# Nanobody mutations against a Thermoprotei dehydrogenase

The binder covers a largely hydrophobic surface where an exposed β-strand lies between helices. The target is a Thermoprotei protein related to the short-chain alcohol dehydrogenases, and the binder is a 122-residue nanobody. All structures and outcomes here are computed, and none has been measured.

Target: MVNNAGIIDYSTAEELTPERWDEVIKVDLSGQFYVIKHLLPLLKKAPWAAIVNVTSISGETGNVVAGVAYAAAKAGLIGLTKKLAIELAKYGIRVNAVAPSFVETDMTASLLSDQARRAQILSLHPLNRIARPEDVAEAIYFLANPLTAGNITGHVLNVNGGRYT

Starting nanobody: QVQLQESGGGLVQAGGSLRLSCAASGSGFIVLNMGWYRQAPGKEREFVATIRRNGRTKYADSVKGRFTISRDNAKNTVYLQMNSLKPEDTAVYYCAVRVVLPLGVFLFLGYWGQGTQVTVSS

Structure prediction before any mutation:
Amino acid sequence: MVNNAGIIDYSTAEELTPERWDEVIKVDLSGQFYVIKHLLPLLKKAPWAAIVNVTSISGETGNVVAGVAYAAAKAGLIGLTKKLAIELAKYGIRVNAVAPSFVETDMTASLLSDQARRAQILSLHPLNRIARPEDVAEAIYFLANPLTAGNITGHVLNVNGGRYT
Amino acid sequence: QVQLQESGGGLVQAGGSLRLSCAASGSGFIVLNMGWYRQAPGKEREFVATIRRNGRTKYADSVKGRFTISRDNAKNTVYLQMNSLKPEDTAVYYCAVRVVLPLGVFLFLGYWGQGTQVTVSS
């Protein structure tokens, strides 16, 4: 389910170069819009379609380790979600987002092998568990399904174990 | 783009059997749900059966015990085995699929096939 279309960046405002800022925005925000724009004719032609953006807790709160460019890009996806929900409603296309915190993936496996780091990550989440890709996938499927989420558009669904509310 | 190829319809005597198939082809998508709807002349399209990628099935009450849906995930093909057919099963049967394009953003699309006539004579 998780694809490799985005990059994460940890640079502080002081460390971040304008060139790196532009790169993060281009990949994590602009690229997502370009995909939607390019495929919009296909979405409109289909008997039904739905869009689920993947944002992040980093777009919702500054109390995270991700850097300023990543946070800006993920917040931008929230704005894009809400605006597209309104614009595309006339075509019956619902637009929502999921906002995960930390997810256990192949990319995070080496970090999670460190017991101290694992315990630290767990402590941030009131449900005391690290999300699996399946947790995020089920939320995405829920939002996409017109039979369960047919009156839901423009929503950002937190899938973060209670870390941010 | 998703293309659907349906086959297996035809004329059959009451009590007989038919097997419908529908193959989804194209690139860049994952096929999530596959299923069948049907439409008799002058009636609205009605649900028949669906099967998820994980094999979980759901059936309309009118076909439970007589129809069996299955899928081959490697071929993105869904099958509907229709046994003990009745004249009331006469309809155009439409393959229905739901796909996702996981391109950083998740784009979900639903598609219908062109339809396959099934006629059950008494």
């Amino acid at each position: 389910m998780v694809n490799n279309a985005g990059i994460i960046d940890y640079s502080t405002a002081e460390e971040l170069t304008p060139e790196r800022w532009d790169e993060v925005i281009k990949v994590d925000l602009s690229g997502q819009f370009y995909v939607i724009k390019h495929l919009l004719p296909l979405l409109k032609k289909a008997p039904w379609a739905a869009i689920v953006n993947v944002t992040s807790i980093s777009g919702e709160t500054g109390n995270v380790v991700a850097g300023v460019a990543y946070a800006a890009a993920k917040a931008g996806l929230i704005g894009l979600t809400k605006k597209l929900a309104i614009e595309l409603a006339k075509y019956g296309i619902r637009v929502n987002a999921v906002a995960p915190s930390f997810v256990e993936t192949d990319m995070t496996a080496s970090l999670l092998s460190d017991q101290a780091r694992r315990a630290q990550i767990l402590s941030l989440h009131p449900l005391n568990r690290i999300a699996r890709p399946e947790d995020v996938a089920e939320a995405i499927y829920f939002l996409a399904n017109p039979l369960t989420a047919g009156n839901i558009t423009g929503h950002v669904l937190n899938v973060n174990g209670g870390r941010y509310t | 783009q998703v293309q659907l190829q349906e086959s297996g319809g035809g004329l059959v005597q009451a009590g007989g059997s038919l097997r419908l198939s529908c193959a989804a082809s194209g690139s860049g998508f994952i096929v999530l749900n596959m299923g069948w709807y049907r439409q008799a002349p002058g009636k609205e399209r009605e649900f028949v059966a669906t099967i998820r990628r994980n094999g979980r099935t759901k059936y309309a009450d009118s076909v439970k015990g007589r129809f069996t849906i299955s899928r081959d995930n490697a071929k993105n093909t869904v099958y509907l085995q229709m046994n003990s057919l009745k004249p009331e099963d006469t309809a155009v049967y439409y393959c229905a699929v739901r796909v996702v394009l996981p391109l950083g953003v998740f784009l979900f699309l639903g598609y219908w096939g062109q339809g396959t006539q099934v006629t059950v004579s008494s």

Numbering is sequential along each chain, without an antibody scheme. Target residues are labelled as such, and all others are the binder's. Initially, CDR3 makes backbone hydrogen bonds to target W48, A50 and V52, with its side chains reaching the helices on either side. Each mutant is built on the template, the best design so far.

## R56→I/F106→P

R56 in CDR2 has no stable contact. F106 in CDR3 pairs backbones with target V52 and rests against target V54 and I140. Together the mutations make for a far worse predicted binder, with no reliable placement. Proline's short reach and constrained backbone may suit this strand poorly, though its effect is not isolated.

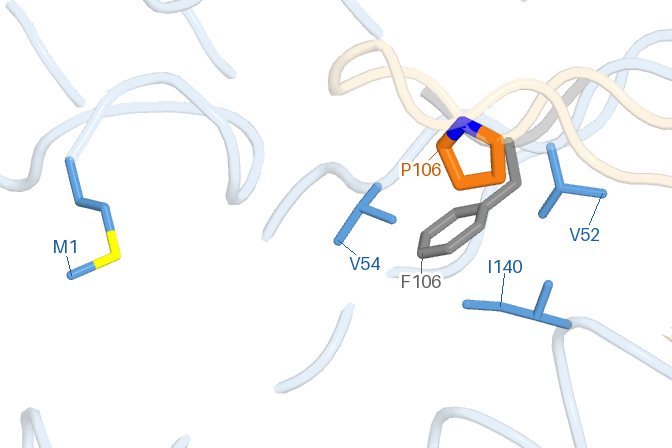
F106→P near target V52, V54 and I140, with the old side chain gray, the new one orange and target residues blue. Here and below, any dashes link polar atoms that lie close in one sampled model; the discussion ignores those that don't recur across predictions.

## V31→I/N33→D/L101→I/F106→L

V31 and N33 in CDR1 lack steady contacts, L101 grazes target L39, and F106 sits on the strand. This variant is predicted to bind more tightly and becomes the template.

I101 settles against target L39. L106 keeps its predecessor's contacts and adds packing with target V52. D33 brushes target Y141, while I31 remains uninvolved. Elsewhere, R52 gains target Y141, F108 loses it, and R56 forms a salt bridge with target E138. Better aliphatic fit may contribute, but no single mutation can be credited.

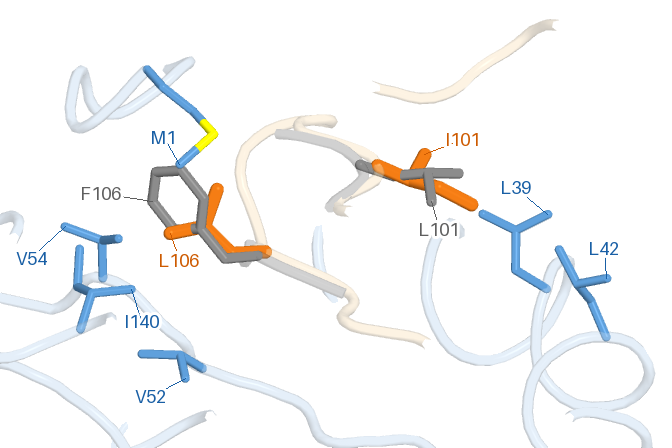
F106→L and L101→I near target L39, V52, V54 and I140.

## L107→M/Y111→M

L107 nestles among target L39, L43 and I51, and Y111 lies against target A46 and P47. The mutant underperforms the template in the prediction. M107 trades target I51 for V35 and I36, and M111 holds no lasting contact. A flexible methionine may be a poor substitute for a flat ring against the target's proline.

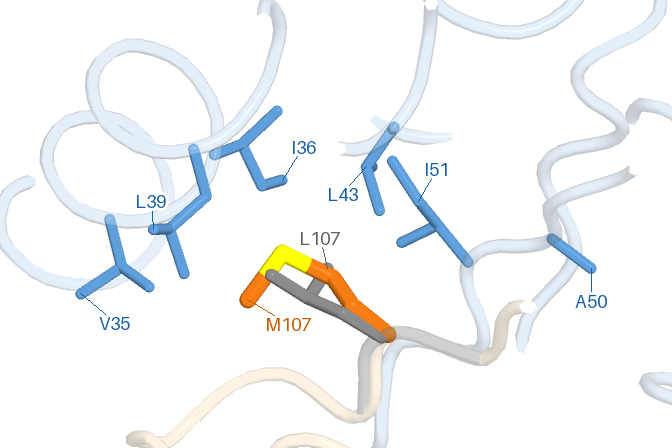
L107→M among target V35, I36, L39, L43 and I51.

## I101→P/L103→F/G104→D/Y111→Q

I101 contacts target L39, L103 meets target V35, G104 skims target A5 and Q32, and Y111 covers target A46 and P47. The result is a far worse predicted binder whose position is uncertain. Stiffening the loop, adding charge where glycine stood and removing the tyrosine ring are all plausible costs.

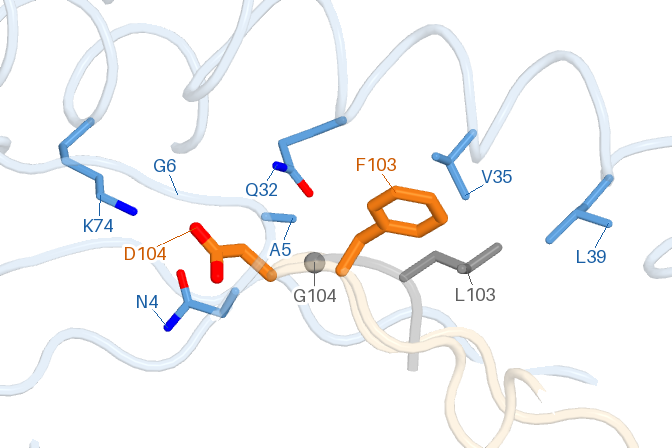
G104→D and L103→F near target A5, Q32, V35 and L39.

## I101→V/G110→R

I101 leans on target L39, and G110 pairs backbones with target W48. Predicted binding is far weaker than the template's, and no dependable complex emerges. Position 110 may need glycine's small size or backbone freedom, although the shorter valine at 101 could also matter.

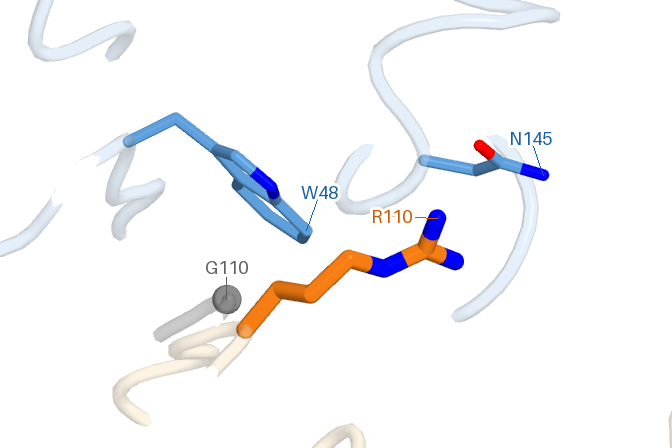
G110→R beside target W48 and N145.

## D33→I/V105→Q

D33 lightly contacts target Y141. V105 fits against target V35, I36 and N53 and makes a backbone hydrogen bond to target Q32. The mutant falls far behind the template in the prediction and cannot be placed with confidence. Glutamine's longer, polar side chain probably suits valine's mostly nonpolar niche badly.

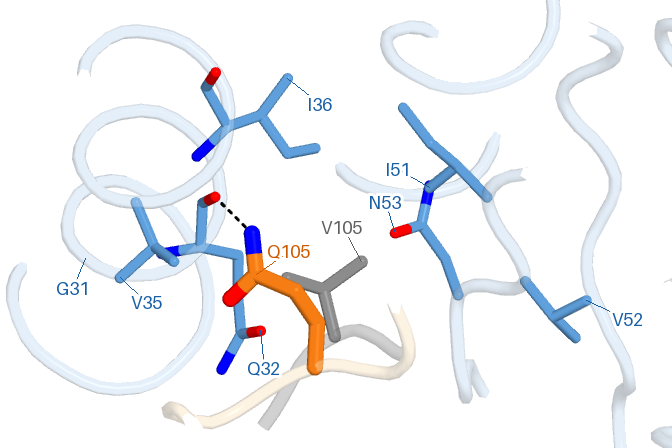
V105→Q near target Q32, V35, I36 and N53.

## R98→T/I101→L/F108→K/L109→I

R98 lies against target W48, Y141 and N145, and I101 against target L39. F108 pairs backbones with target A50 and contacts target W48, V52, I140 and A144 too, while L109 meets target L42, L43 and A46. These mutations make for a far worse predicted binder, without a trustworthy pose. Lysine is the likeliest culprit, since burying charge in phenylalanine's hydrophobic site would be costly.

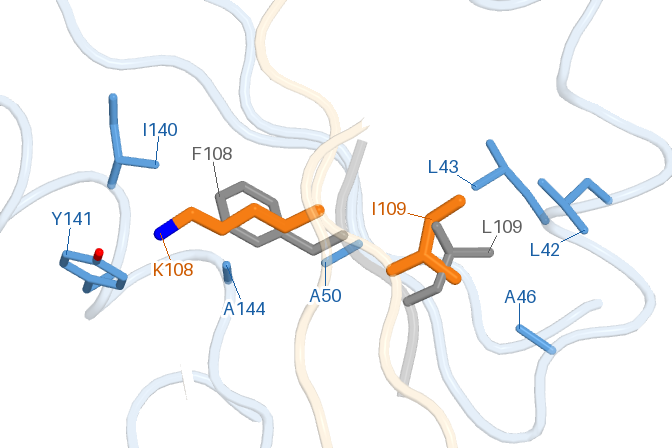
F108→K and L109→I near target L42, L43, A50, I140 and A144.

## I101→Y/L106→I

I101 touches target L39, and L106 sits among target V52, V54 and I140. This variant is expected to bind far less tightly, and its docking is unresolved. Tyrosine may crowd the helix, or isoleucine's branch near the backbone may fit worse than leucine's more distant one.

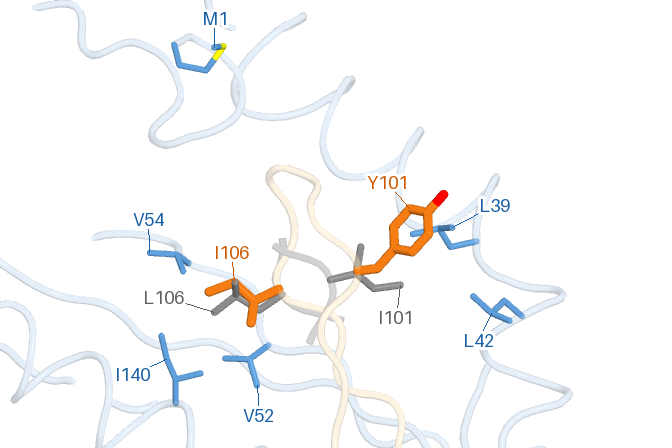
L106→I and I101→Y near target L39, V52, V54 and I140.

## R98→V/G110→V

R98 spans target W48, Y141 and N145, while G110 hydrogen-bonds to the target W48 backbone. In the prediction, the mutant trails the template by a wide margin.

V98 retains only target W48. V110 keeps the hydrogen bond and adds packing with target P47 and W48, but Y111 loses target A46 and P47. A side chain at 110 may displace its neighbor, and valine at 98 seems too short to reach the helix.

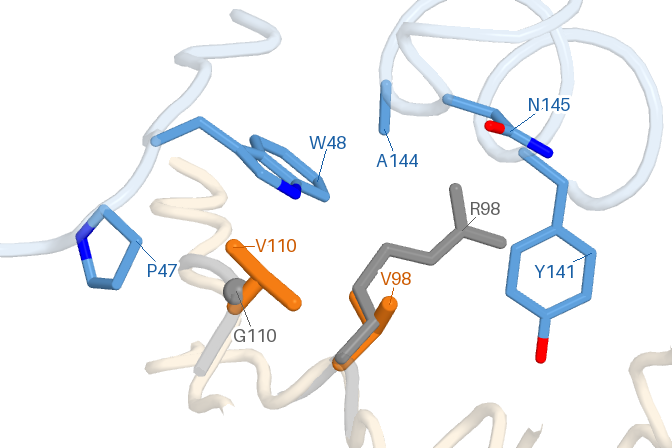
G110→V and R98→V near target P47, W48, Y141 and N145.

## R52→H/V105→Y

R52 in CDR2 forms a salt bridge with target E138 and rests on target Y141. V105 occupies its niche by target V35 and I36. The pair makes for a far worse predicted binder with no credible placement. Shorter, mostly neutral histidine is unlikely to preserve the salt bridge, and tyrosine may overfill the niche.

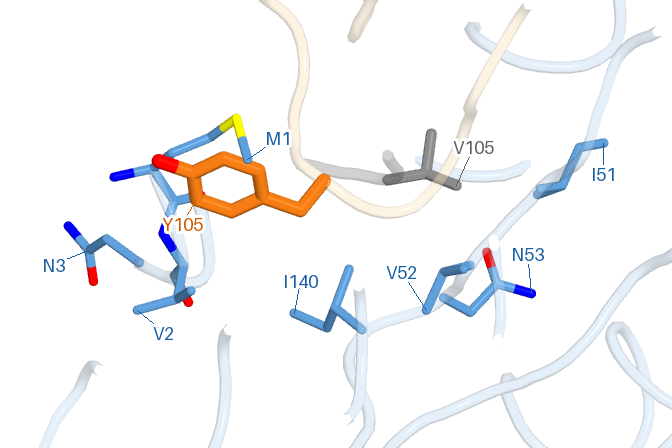
V105→Y near target I51, V52 and N53, with the mutant laid onto the template's pose.

## L103→R/L106→P

L103 contacts target V35, and L106 pairs with the strand beside target V52, V54 and I140. This variant is predicted to bind less tightly than the template.

R103 shifts to target L39. P106 keeps the backbone bond to target V52, presumably through its carbonyl, but packs only with target V54. V105 still touches target Q32 but loses its hydrogen bond there, along with its contact with target N53. Proline can evidently pair here, so reduced hydrophobic coverage may be the cost.

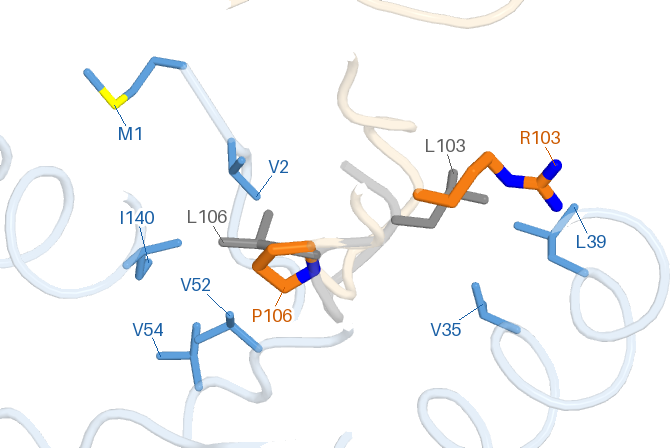
L106→P and L103→R near target V35, L39, V52, V54 and I140.

## R52→N/G104→S/L106→G/G110→P

R52 bridges to target E138, G104 lies close to target A5 and Q32, and L106 and G110 pair with target V52 and W48. The mutant is predicted to do far worse than the template and finds no convincing pose. It removes a charge and a hydrophobic side chain while constraining both glycine positions, and any of these could be responsible.

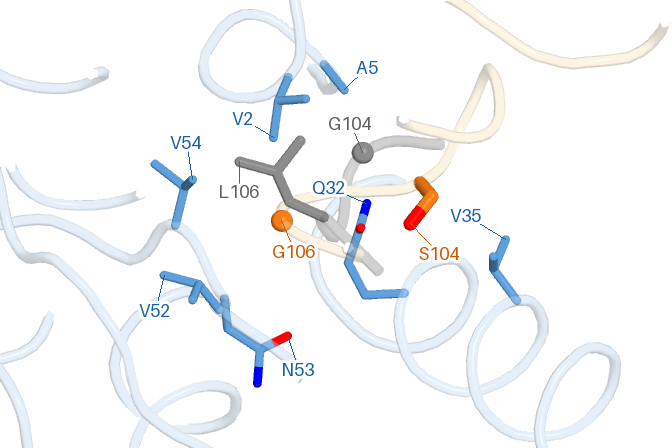
L106→G and G104→S near target A5, Q32, V52 and V54.

## I30→T/R98→M

I30 in CDR1 grazes target M1, and R98 contacts target W48, Y141 and N145. The mutations make for a better predicted binder, which becomes the template.

T30 has no persistent contact, and M98 keeps target W48 and Y141. V105 loses its hydrogen bond to target Q32 and its contact with target N53, so added contacts do not explain the gain. Methionine may offer the two aromatic rings a long nonpolar chain without the cost of burying charge, but T30 could contribute as well.

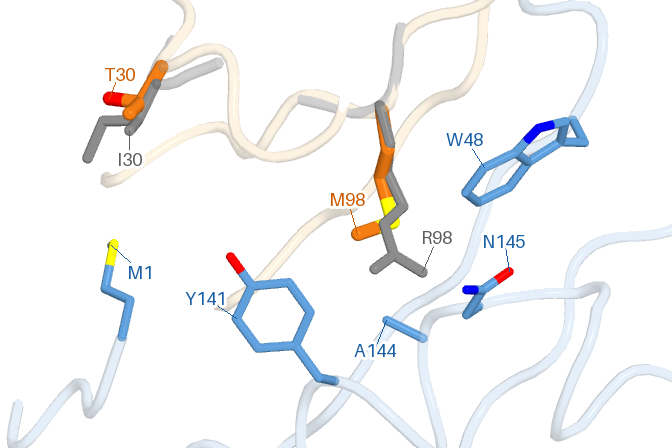
R98→M and I30→T near target M1, W48, Y141 and N145.

## D33→V/R56→N/L107→Q/L109→V

D33 brushes target Y141 and N145, and R56 pairs with target E138. L107 and L109 together cover target L39, L42, L43, A46 and I51. Predicted binding drops far below the template's, with no well-defined complex. Making one leucine polar and shortening the other probably undermines this hydrophobic patch, though the other mutations may share the blame.

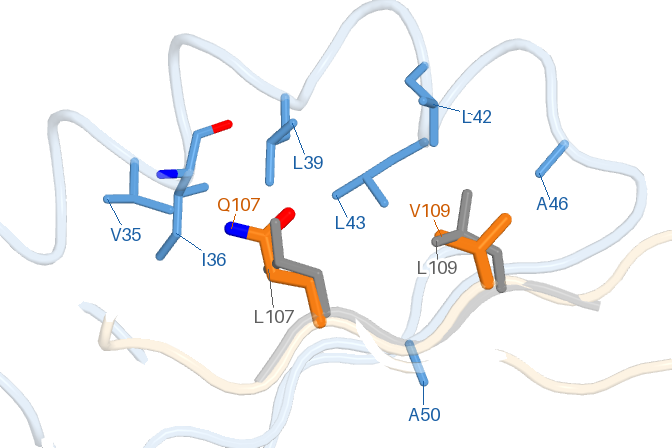
L107→Q and L109→V near target L39, L42, L43 and A46.

## L32→Y/L107→G

L32 in CDR1 rests on target Y141, and L107 fills the space among target L39, L43 and I51. The mutant underperforms the template badly in the prediction. Y32 keeps target Y141 and adds M1, whereas G107 merely skims target A50. Emptying the leucine's site is the likely cause.

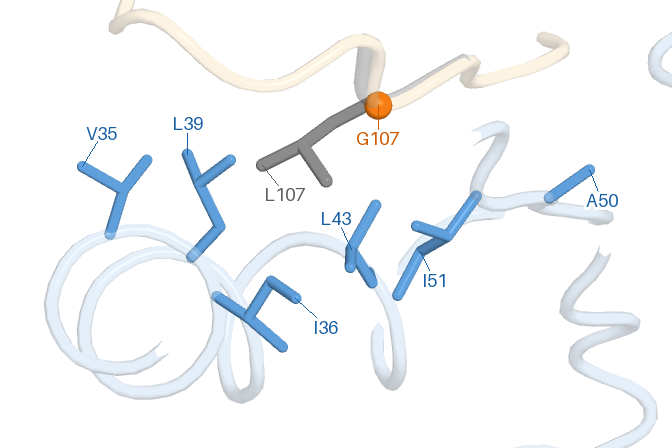
L107→G near target L39, L43, A50 and I51.

## R56→I/P102→D

R56 makes its salt bridge with target E138, and P102 has no steady partner in this template. The mutations make for a better predicted binder and are carried forward.

I56 has no stable contact, D102 lightly touches target M1 and N3, and V105 regains its hydrogen bond to target Q32. Replacing proline may let the loop settle, though the mutations are not tested separately. The R56 salt bridge appears dispensable, which points toward F106→P as the problem in the first mutant.

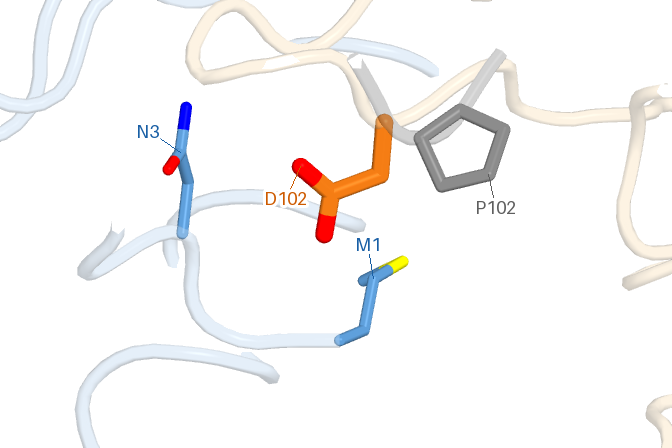
P102→D beside target M1 and N3.

## I31→V/M98→R/V100→L/L106→P

I31 and V100 lack stable contacts. M98 lies against target W48 and Y141, and L106 pairs with target V52 and touches target I140. This variant is predicted to bind far less tightly.

V31 stays uninvolved, L100 reaches target M1, and R98 exchanges target Y141 for N145. P106 keeps the backbone bond but trades target I140 for V2 and V54. D102 gains a hydrogen bond to target N3, while V105 loses its bond to target Q32. Losing hold of the helix bearing target I140 and Y141 may outweigh the additions.

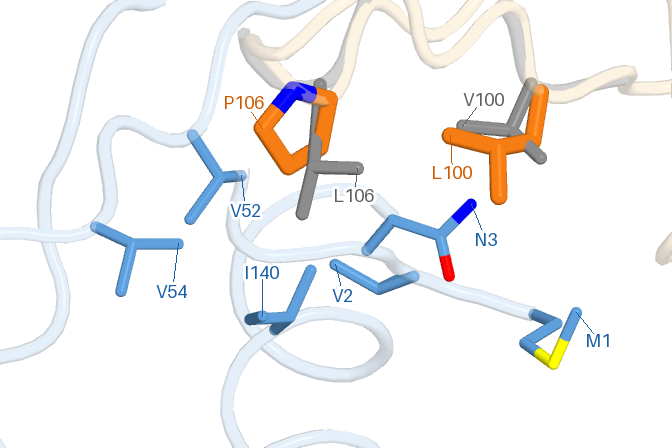
L106→P and V100→L near target M1, V2, V52, V54 and I140.

## D102→E/L103→V

D102 brushes target M1 and N3, and L103 rests on target V35. The mutant roughly matches the template in the prediction, and the template is retained. E102 lies against target M1, V103 only grazes target V35 and L39, and V105 loses its hydrogen bond to target Q32. These positions may tolerate conservative changes, or the effects may cancel.

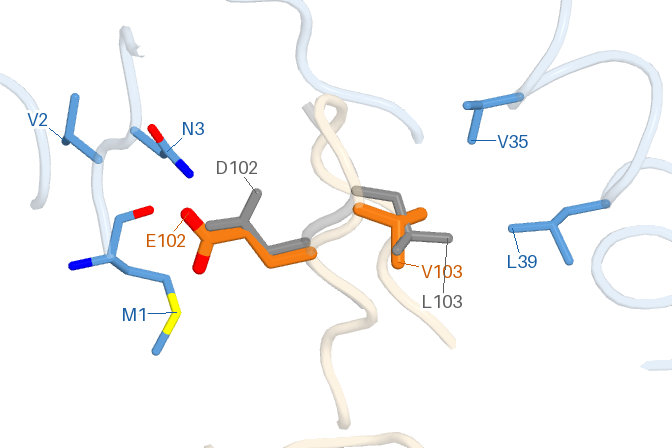
D102→E and L103→V near target M1, N3, V35 and L39.

## The resulting design

The best design carries I30→T/V31→I/N33→D/R56→I/R98→M/L101→I/P102→D/F106→L. It is predicted to bind far better than the starting nanobody, with a confidently modelled interface.

Final nanobody: QVQLQESGGGLVQAGGSLRLSCAASGSGFTILDMGWYRQAPGKEREFVATIRRNGITKYADSVKGRFTISRDNAKNTVYLQMNSLKPEDTAVYYCAVMVVIDLGVLLFLGYWGQGTQVTVSS

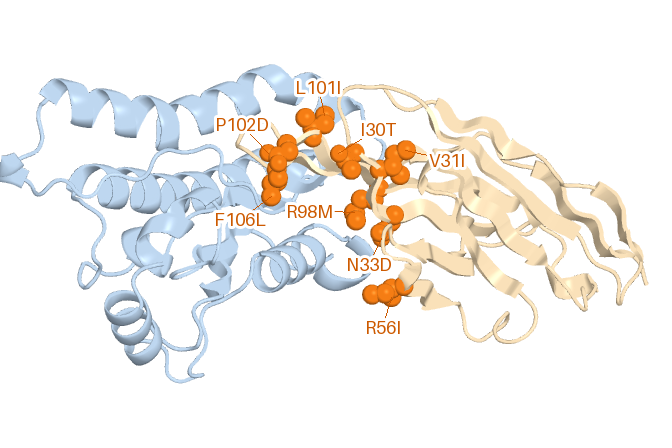
The final complex, with the target pale blue, the binder pale orange and side chains that differ from the start as orange spheres.

## What this target wants

The predictions favor a CDR3 that pairs L106, F108 and G110 with the backbone of target V52, A50 and W48 and supplies hydrophobic side chains on both sides. One side takes compact V105 against target V35 and I36, plus leucines at 107 and 109 for target L39, L42, L43 and I51. The other takes leucine at 106 and phenylalanine at 108, both reaching target I140. Glycine at 110 and the rings of Y111 and framework W112, over target P47, finish the strand.

Around this core, the favored design has long, uncharged M98 against target W48 and Y141, R52 bridging to target E138, and D33 hydrogen-bonding to target Y141. G104 bonds to target N3 through its backbone, and framework F47 meets target L147. Positions 56, 102 and 103 appear more forgiving.

The predictions argue against proline at 106, replacing glycine at 110, polar or bulky residues at 105, shrinking 107, and polarity or charge at 107 and 108. Because every mutant combines mutations, these cautions are inferences. New contacts at the edge do not appear to repay losses in the hydrophobic core.